Target, a PepSY domain-containing protein from candidate division MSBL1: MAVENAREATQIARDFAEKDAGLVYSWVDSVKKKGNKWIVQVSGIMGNFMVKIDAKSGEVISYERVEQT

Starting antibody Fv: VH: EVQLEQSGAELMKPGASVKISCKATGYTFTNHYIEWIKQRPGHSLEWIGEIYTGNGKPYYNEKVKGKVTFTADASSNTAYMQLSSLTSEDSAVYYCARRYNGSYYWGQGTTLTVSS VL: DIELTQSPATLSVTPGDSVSLSCRASQSVDDLLHWYQQKSHESPRLLIKYAFRLLSGIPSRFSGSGSGTDFTLSINSVETEDFGVYFCQQLLDTPETFGGGTKLDIK

Predicted starting complex, target first:
Amino acid sequence: MAVENAREATQIARDFAEKDAGLVYSWVDSVKKKGNKWIVQVSGIMGNFMVKIDAKSGEVISYERVEQT
Amino acid sequence: EVQLEQSGAELMKPGASVKISCKATGYTFTNHYIEWIKQRPGHSLEWIGEIYTGNGKPYYNEKVKGKVTFTADASSNTAYMQLSSLTSEDSAVYYCARRYNGSYYWGQGTTLTVSS
Amino acid sequence: DIELTQSPATLSVTPGDSVSLSCRASQSVDDLLHWYQQKSHESPRLLIKYAFRLLSGIPSRFSGSGSGTDFTLSINSVETEDFGVYFCQQLLDTPETFGGGTKLDIK
Repeated sequence: MAVENAREATQIARDFAEKDAGLVYSWVDSVKKKGNKWIVQVSGIMGNFMVKIDAKSGEVISYERVEQT
Repeated sequence: EVQLEQSGAELMKPGASVKISCKATGYTFTNHYIEWIKQRPGHSLEWIGEIYTGNGKPYYNEKVKGKVTFTADASSNTAYMQLSSLTSEDSAVYYCARRYNGSYYWGQGTTLTVSS
Repeated sequence: DIELTQSPATLSVTPGDSVSLSCRASQSVDDLLHWYQQKSHESPRLLIKYAFRLLSGIPSRFSGSGSGTDFTLSINSVETEDFGVYFCQQLLDTPETFGGGTKLDIK
């Protein structure tokens, strides 16, 4: 399913972080779109992640743990 | 099973218009992009544009501005591409395609031949 | 528009050879690059999504690597069924664009 706005992107990123990365009490730090890619930073008790989403398919392309400085 | 079935081959005269259909089965049609791609014999693939089925909004490659019109009909799960003012340069195979569930599905192609 | 340049244009090999096909983008496409195989009179078949993810059902002799501007499709020990044309596609920016293709021929 295509992702047309930031609200949809954040929902996908939060669902992914909670279900697949085990994040608890998650919240979104930032949402950015670069071309056909959404970039969402998600924080939680277990860490911080950057989640990349294909805007046309809704697929999580990749994610990576982000260290807090 | 996801399938994109395109309408059959077309033989057209210069100056005519043609409408190619792309019927989607095996998934929910709305809230997806349908891509349209042209391939002339012996050439690579050319992205013509796309339509978002959530709101019917089309996006066209600048190179085809004024040549093509995209529409979508949610009640029949069908996307359409209309080509106008046909010339021999429009002779090609036209594909519809879409991203779905981590895959990229292509229709079987529709051959358009424009000859005088 | 993001231009994709594939090289070589044609690659002639004997079954059993291992090969690498190149796709270079005129600007970064991050990891939004797909690889397709197209055989005569068929629609393209997706082999690899997002630079390196092999689709289910595609033989493991196929692999992808790279990110940004330089991408490679590798085939370890080419089989007779692998002959055809290979295309890359960038999906980061509109218009989405394709490379010119690499034809894999029998020597």

Binder residues are marked HC (heavy chain) or LC (light chain) and numbered sequentially along each chain. Unmarked residues belong to the target. All structures and outcomes here are computed predictions, with no affinity measurements behind them.

The site spans strand residues K34, K37, D54, I61 and S62 and loop residues M1, A2, E4, G35, N36, K56, S57 and E59. At the start, the heavy chain covers the N-terminus and the light chain meets N36, K37, E59 and I61. Both reach D54 and K56. Each round is compared with the incumbent, the best design so far.

## Round 1: LC 53

What does LC R53G do in CDR-L2?

Result: The calculation favors it, and it becomes the incumbent. The arginine formed a salt bridge with E59, hydrogen-bonded to the V60 and I61 backbone and lay against I61. Glycine makes no lasting contact, and LC Y50 also loses its packing on E59. These losses do not explain the gain.

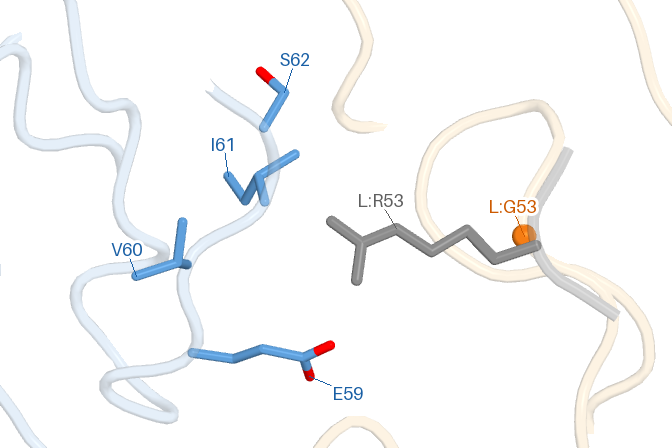
LC R53G near E59, V60 and I61, with the old side chain gray, the new residue orange and target residues blue. Dashes in these pictures mark polar contacts in a single prediction; the discussion ignores those that don't recur across predictions.

## Round 2: LC 91

How does LC L91H fare in CDR-L3?

Result: It is strongly disfavored. The leucine's backbone hydrogen-bonded to N36, whereas the variant has no reliable predicted pose. Histidine has the same backbone, so its polar ring may disturb how the loop sits.

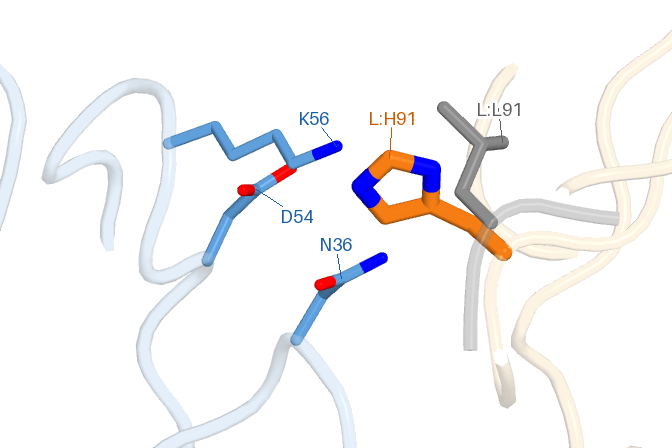
LC L91H laid onto the incumbent's pose, near N36, D54 and K56.

## Round 3: HC 31 and 50

What follows from HC N31R with HC E50W?

Result: The calculation strongly disfavors the pair. HC N31 rested on M1 and made a backbone hydrogen bond with A2, while HC E50 formed a salt bridge with K56. No dependable pose remains. Tryptophan cannot offset the lysine's charge, a plausible cost, though either replacement could be responsible.

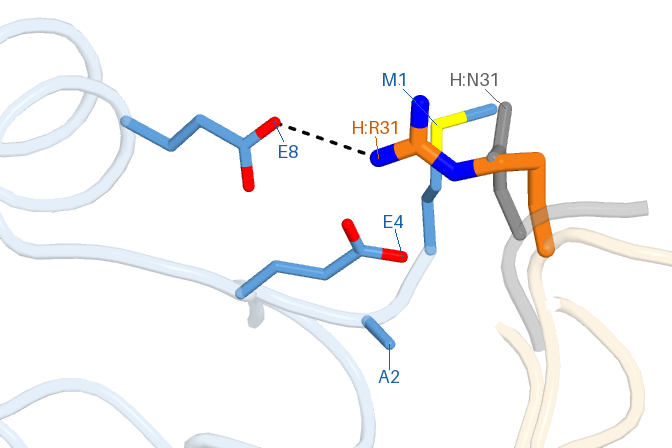
HC N31R near M1, A2, E4 and E8.

## Round 4: HC 52 and 102

How do HC Y52S and HC G102R fare together?

Result: They are heavily disfavored, and the pose becomes uncertain. HC Y52 lay against E4, and the HC G102 backbone hydrogen-bonded to E59. Serine may offer too little packing surface, or arginine may crowd the CDR-H3 loop.

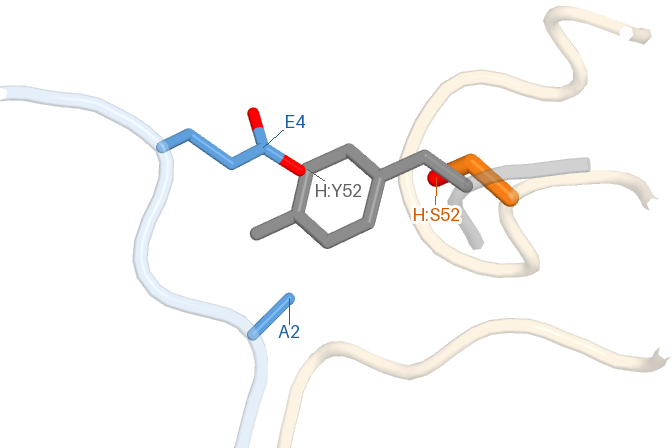
HC Y52S beside A2 and E4.

## Round 5: LC 93

What happens when LC D93E lengthens an acidic side chain?

Result: The replacement is disfavored. The aspartate only grazed G35 and N36, and the glutamate variant cannot be placed with confidence. So faint a contact offers little explanation.

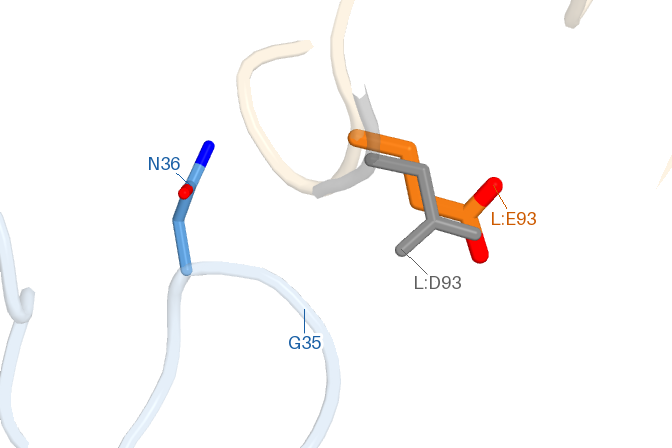
LC D93E beside G35 and N36.

## Round 6: HC 100 and LC 94

What comes of HC Y100G with LC T94N?

Result: Strongly favored by the calculation, this pair becomes the incumbent. Neither old residue had a lasting target contact. Now HC G100 brushes S57, and LC N94 hydrogen-bonds to N36 and K56. LC Y50 regains its packing on E59, and LC E96 packs against K56.

An asparagine amide both donates and accepts hydrogen bonds, which suits these two partners. Removing the tyrosine may also let CDR-H3 settle, so neither replacement can take sole credit.

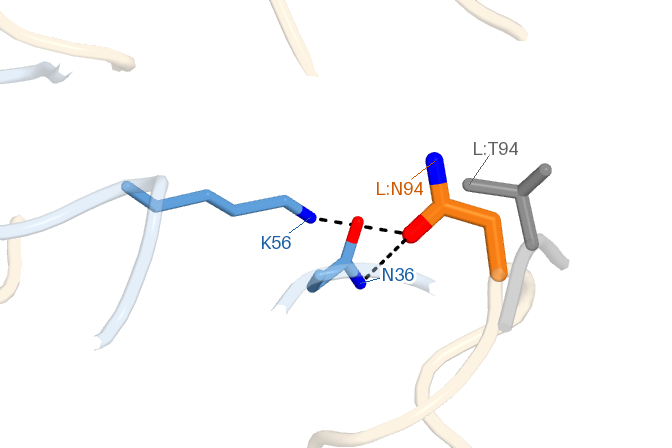
LC T94N beside N36 and K56.

## Round 7: HC 100 and LC 32

What do two phenylalanines, HC G100F and LC L32F, bring?

Result: The calculation disfavors them. HC F100 loses the glycine's light touch on S57. LC F32 keeps the leucine's packing on K37 and I61 and adds N36 and D54. LC D30 trades its salt bridge with K34 for one with K52, while LC L92 leaves K34 and HC H32 leaves M1. The added bulk may displace neighboring contacts.

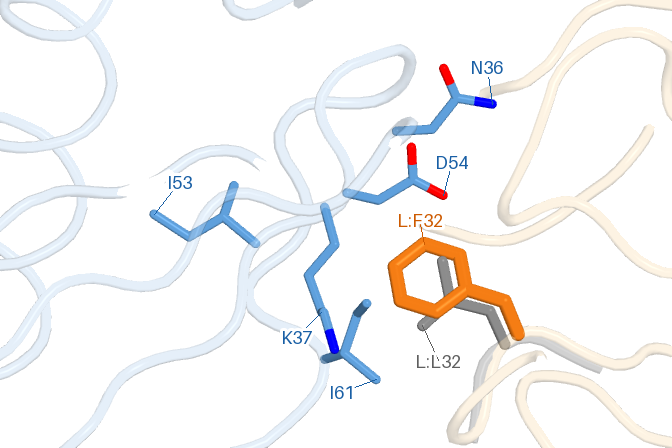
LC L32F among N36, K37, D54 and I61.

## Round 8: HC 52 and 102

How does HC Y52F fare with HC G102L?

Result: This combination is disfavored. Phenylalanine packs on A2 and E4 as tyrosine did. Leucine loses the glycine's faint contact with E59, and HC H32 comes off M1. Position HC 102 may have little room for a side chain, although the missing tyrosine hydroxyl could also matter.

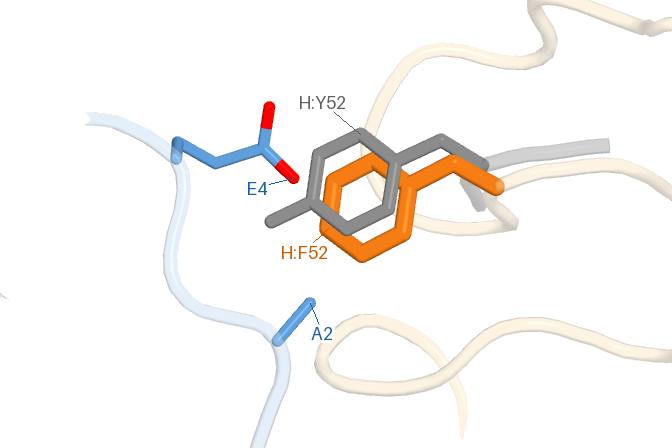
HC Y52F beside A2 and E4.

## Round 9: HC 99 and LC 93

What is the effect of HC R99K with LC D93G?

Result: The pair is disfavored by the calculation. HC R99 packed on D54, K56 and S57 and formed a salt bridge with D54. Lysine keeps only the packing on K56 and the unfavorable closeness to its positive charge. LC G93 still grazes N36 but no longer G35.

LC E96 loses its hydrogen bond to N36 and its packing on K56, and HC H32 leaves M1. Arginine's broad guanidinium group may reach D54 better than lysine's amine, though the glycine could contribute to the decline.

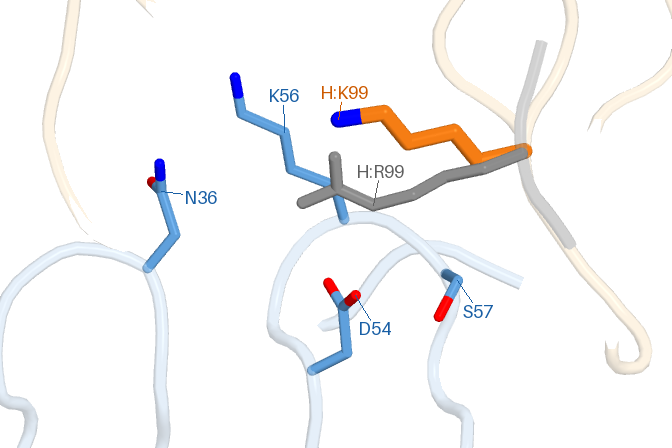
HC R99K near N36, D54, K56 and S57.

## Round 10: HC 99 and LC 30

Where do HC R99W and LC D30I lead?

Result: They are strongly disfavored, with no trustworthy pose. HC R99 paired with D54, and LC D30 with K34 and K37. Neither neutral replacement can form those salt bridges, which probably costs the design on both chains.

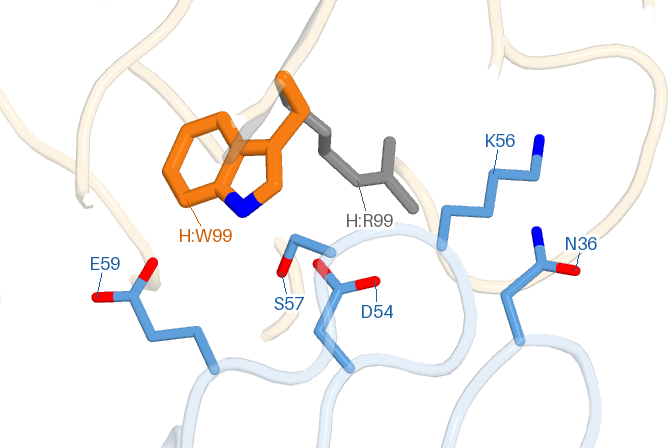
HC R99W laid onto the incumbent's pose, near D54, K56 and S57.

## Round 11: HC 52 and LC 96

What about HC Y52W with LC E96L?

Result: The calculation heavily disfavors this variant and cannot place it reliably. HC Y52 packed on A2 and E4. LC E96 hydrogen-bonded to N36 and held K56 through packing and a salt bridge. Leucine's side chain supplies neither polar interaction, and the larger tryptophan may also fit poorly.

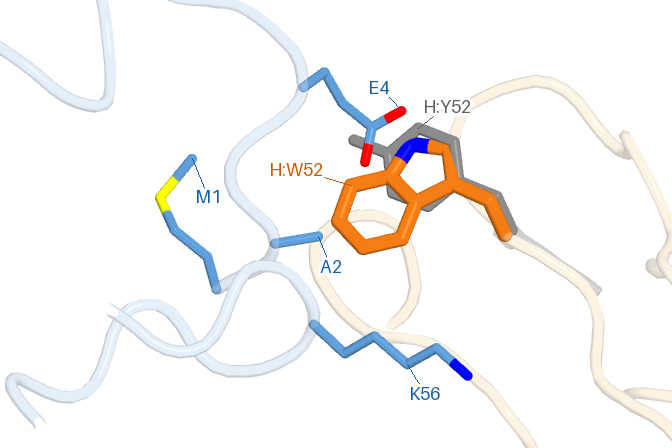
HC Y52W laid onto the incumbent's pose, near M1, A2, E4 and K56.

## Round 12: HC 101 and LC 93

How do HC N101P and LC D93E fare together?

Result: The pair is favored and becomes the incumbent. HC N101 had no lasting target contact, but proline packs against E59 and may stiffen CDR-H3. LC E93 only skims N36, where aspartate also grazed G35. Because LC D93E alone was disfavored in round 5, proline is the likelier contributor, but that test used an earlier incumbent.

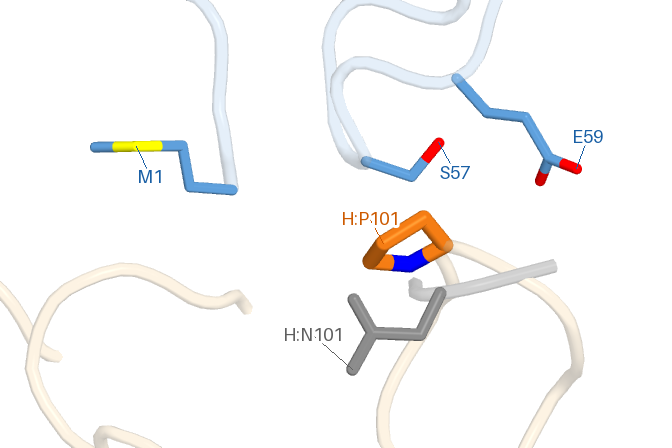
HC N101P near M1, S57 and E59.

## Round 13: HC 99 and LC 93

What does HC R99W do alongside LC E93S?

Result: The combination is strongly disfavored and yields no dependable pose. LC E93 had only a marginal contact with N36, whereas HC R99 packed on D54 and K56 and paired with D54's charge. Losing the arginine is the more plausible cause.

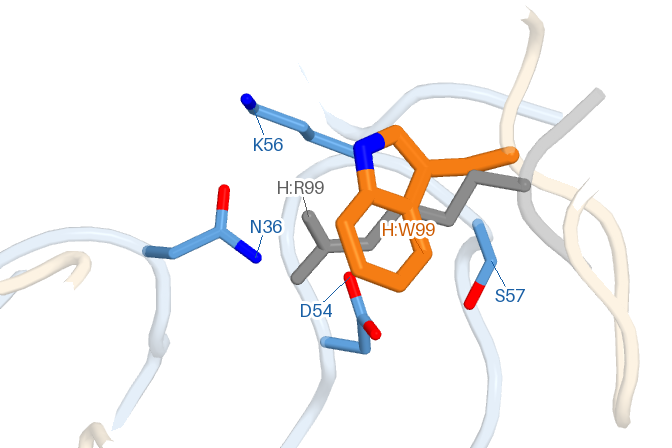
HC R99W near N36, D54, K56 and S57.

## Round 14: HC 101 and LC 94

What follows from HC P101R with LC N94T?

Result: The calculation disfavors the pair. Arginine keeps the proline's packing on E59 and adds packing and a hydrogen bond to the G58 backbone, while LC K49 gains packing on E59. Threonine, however, loses the asparagine's hydrogen bonds to N36 and K56 and just brushes K56. HC E50 also stops packing on K56. The weakened network around K56, or the loss of proline's rigidity, may outweigh the additions.

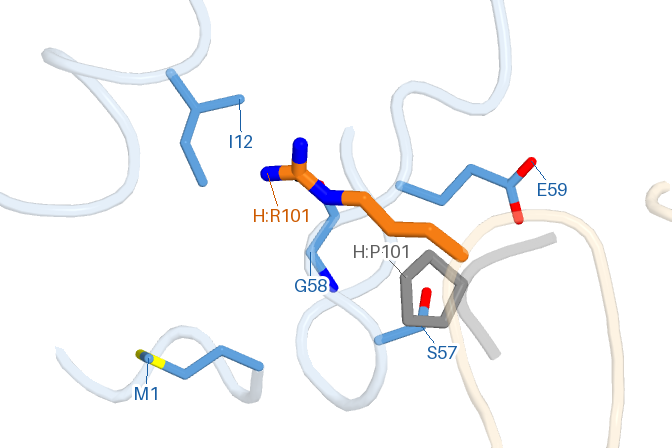
HC P101R near S57, G58 and E59.

## Round 15: LC 32

What does the smaller side chain of LC L32V do?

Result: It is disfavored. Leucine packed on K37 and I61, but valine scarcely reaches either. LC D30 gains packing on K37 and LC D31 forms a salt bridge with it, while LC E96 loses its hydrogen bond to N36. The new contacts apparently do not make up for leucine's nonpolar reach.

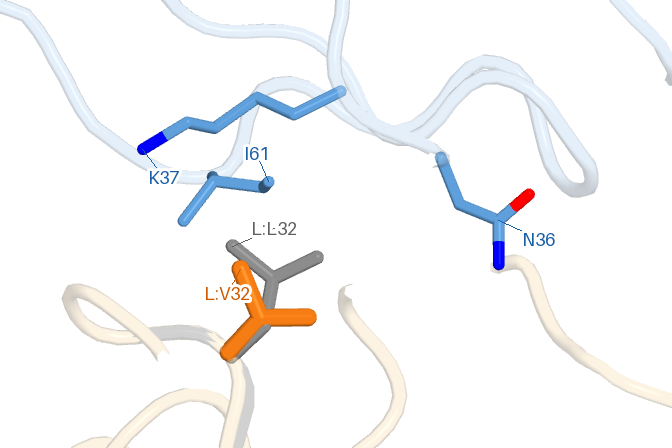
LC L32V near N36, K37 and I61.

## Round 16: HC 99 and LC 53

How does HC R99W fare with LC G53I?

Result: The calculation strongly disfavors it, leaving the pose uncertain. LC G53 had no lasting target contact, while tryptophan removes the HC R99 salt bridge with D54. HC R99W has now fared badly with three different partners, which implicates it, although it is never tested alone.

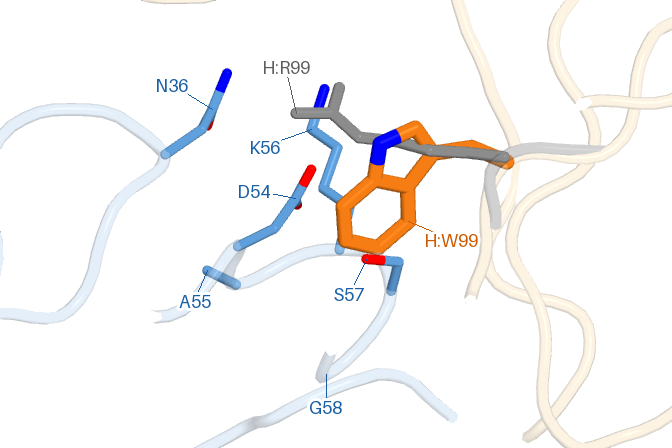
HC R99W laid onto the incumbent's pose, near D54, K56 and S57.

## What the target wants

The best design is the incumbent from round 12, carrying HC Y100G and N101P with LC R53G, D93E and T94N. The calculation strongly favors it over the start, with moderate confidence in its predicted interface.

Final design: VH: EVQLEQSGAELMKPGASVKISCKATGYTFTNHYIEWIKQRPGHSLEWIGEIYTGNGKPYYNEKVKGKVTFTADASSNTAYMQLSSLTSEDSAVYYCARRGPGSYYWGQGTTLTVSS VL: DIELTQSPATLSVTPGDSVSLSCRASQSVDDLLHWYQQKSHESPRLLIKYAFGLLSGIPSRFSGSGSGTDFTLSINSVETEDFGVYFCQQLLENPETFGGGTKLDIK

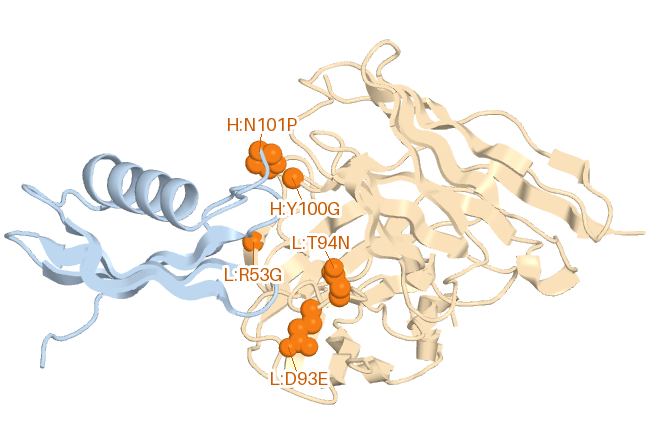
The final complex, with the target pale blue, the binder pale orange and side chains that differ from the start as orange spheres.

The predictions favor matched charges: arginine at HC 99 for D54, glutamates at HC 50 and LC 96 for K56, and aspartate at LC 30 for K34 and K37. Asparagine at LC 94 links K56 to N36, which the LC L91 and L92 backbones also hold.

Around this polar core, they favor leucine at LC 32 against K37 and I61, and HC N31 and Y52 along the N-terminus. The preferred CDR-H3 has glycine, proline and glycine at HC 100 to 102, the last two meeting E59. At LC 53, glycine is favored over arginine despite making no contact. HC Y33, LC K49 and LC Y50 also contact the target but remain untested.

The predictions argue against histidine at LC 91, valine at LC 32 and swapping the charged anchors for bulky neutral residues, especially tryptophan at HC 99. The evidence on the anchors comes from paired replacements, so each one's individual importance remains an inference.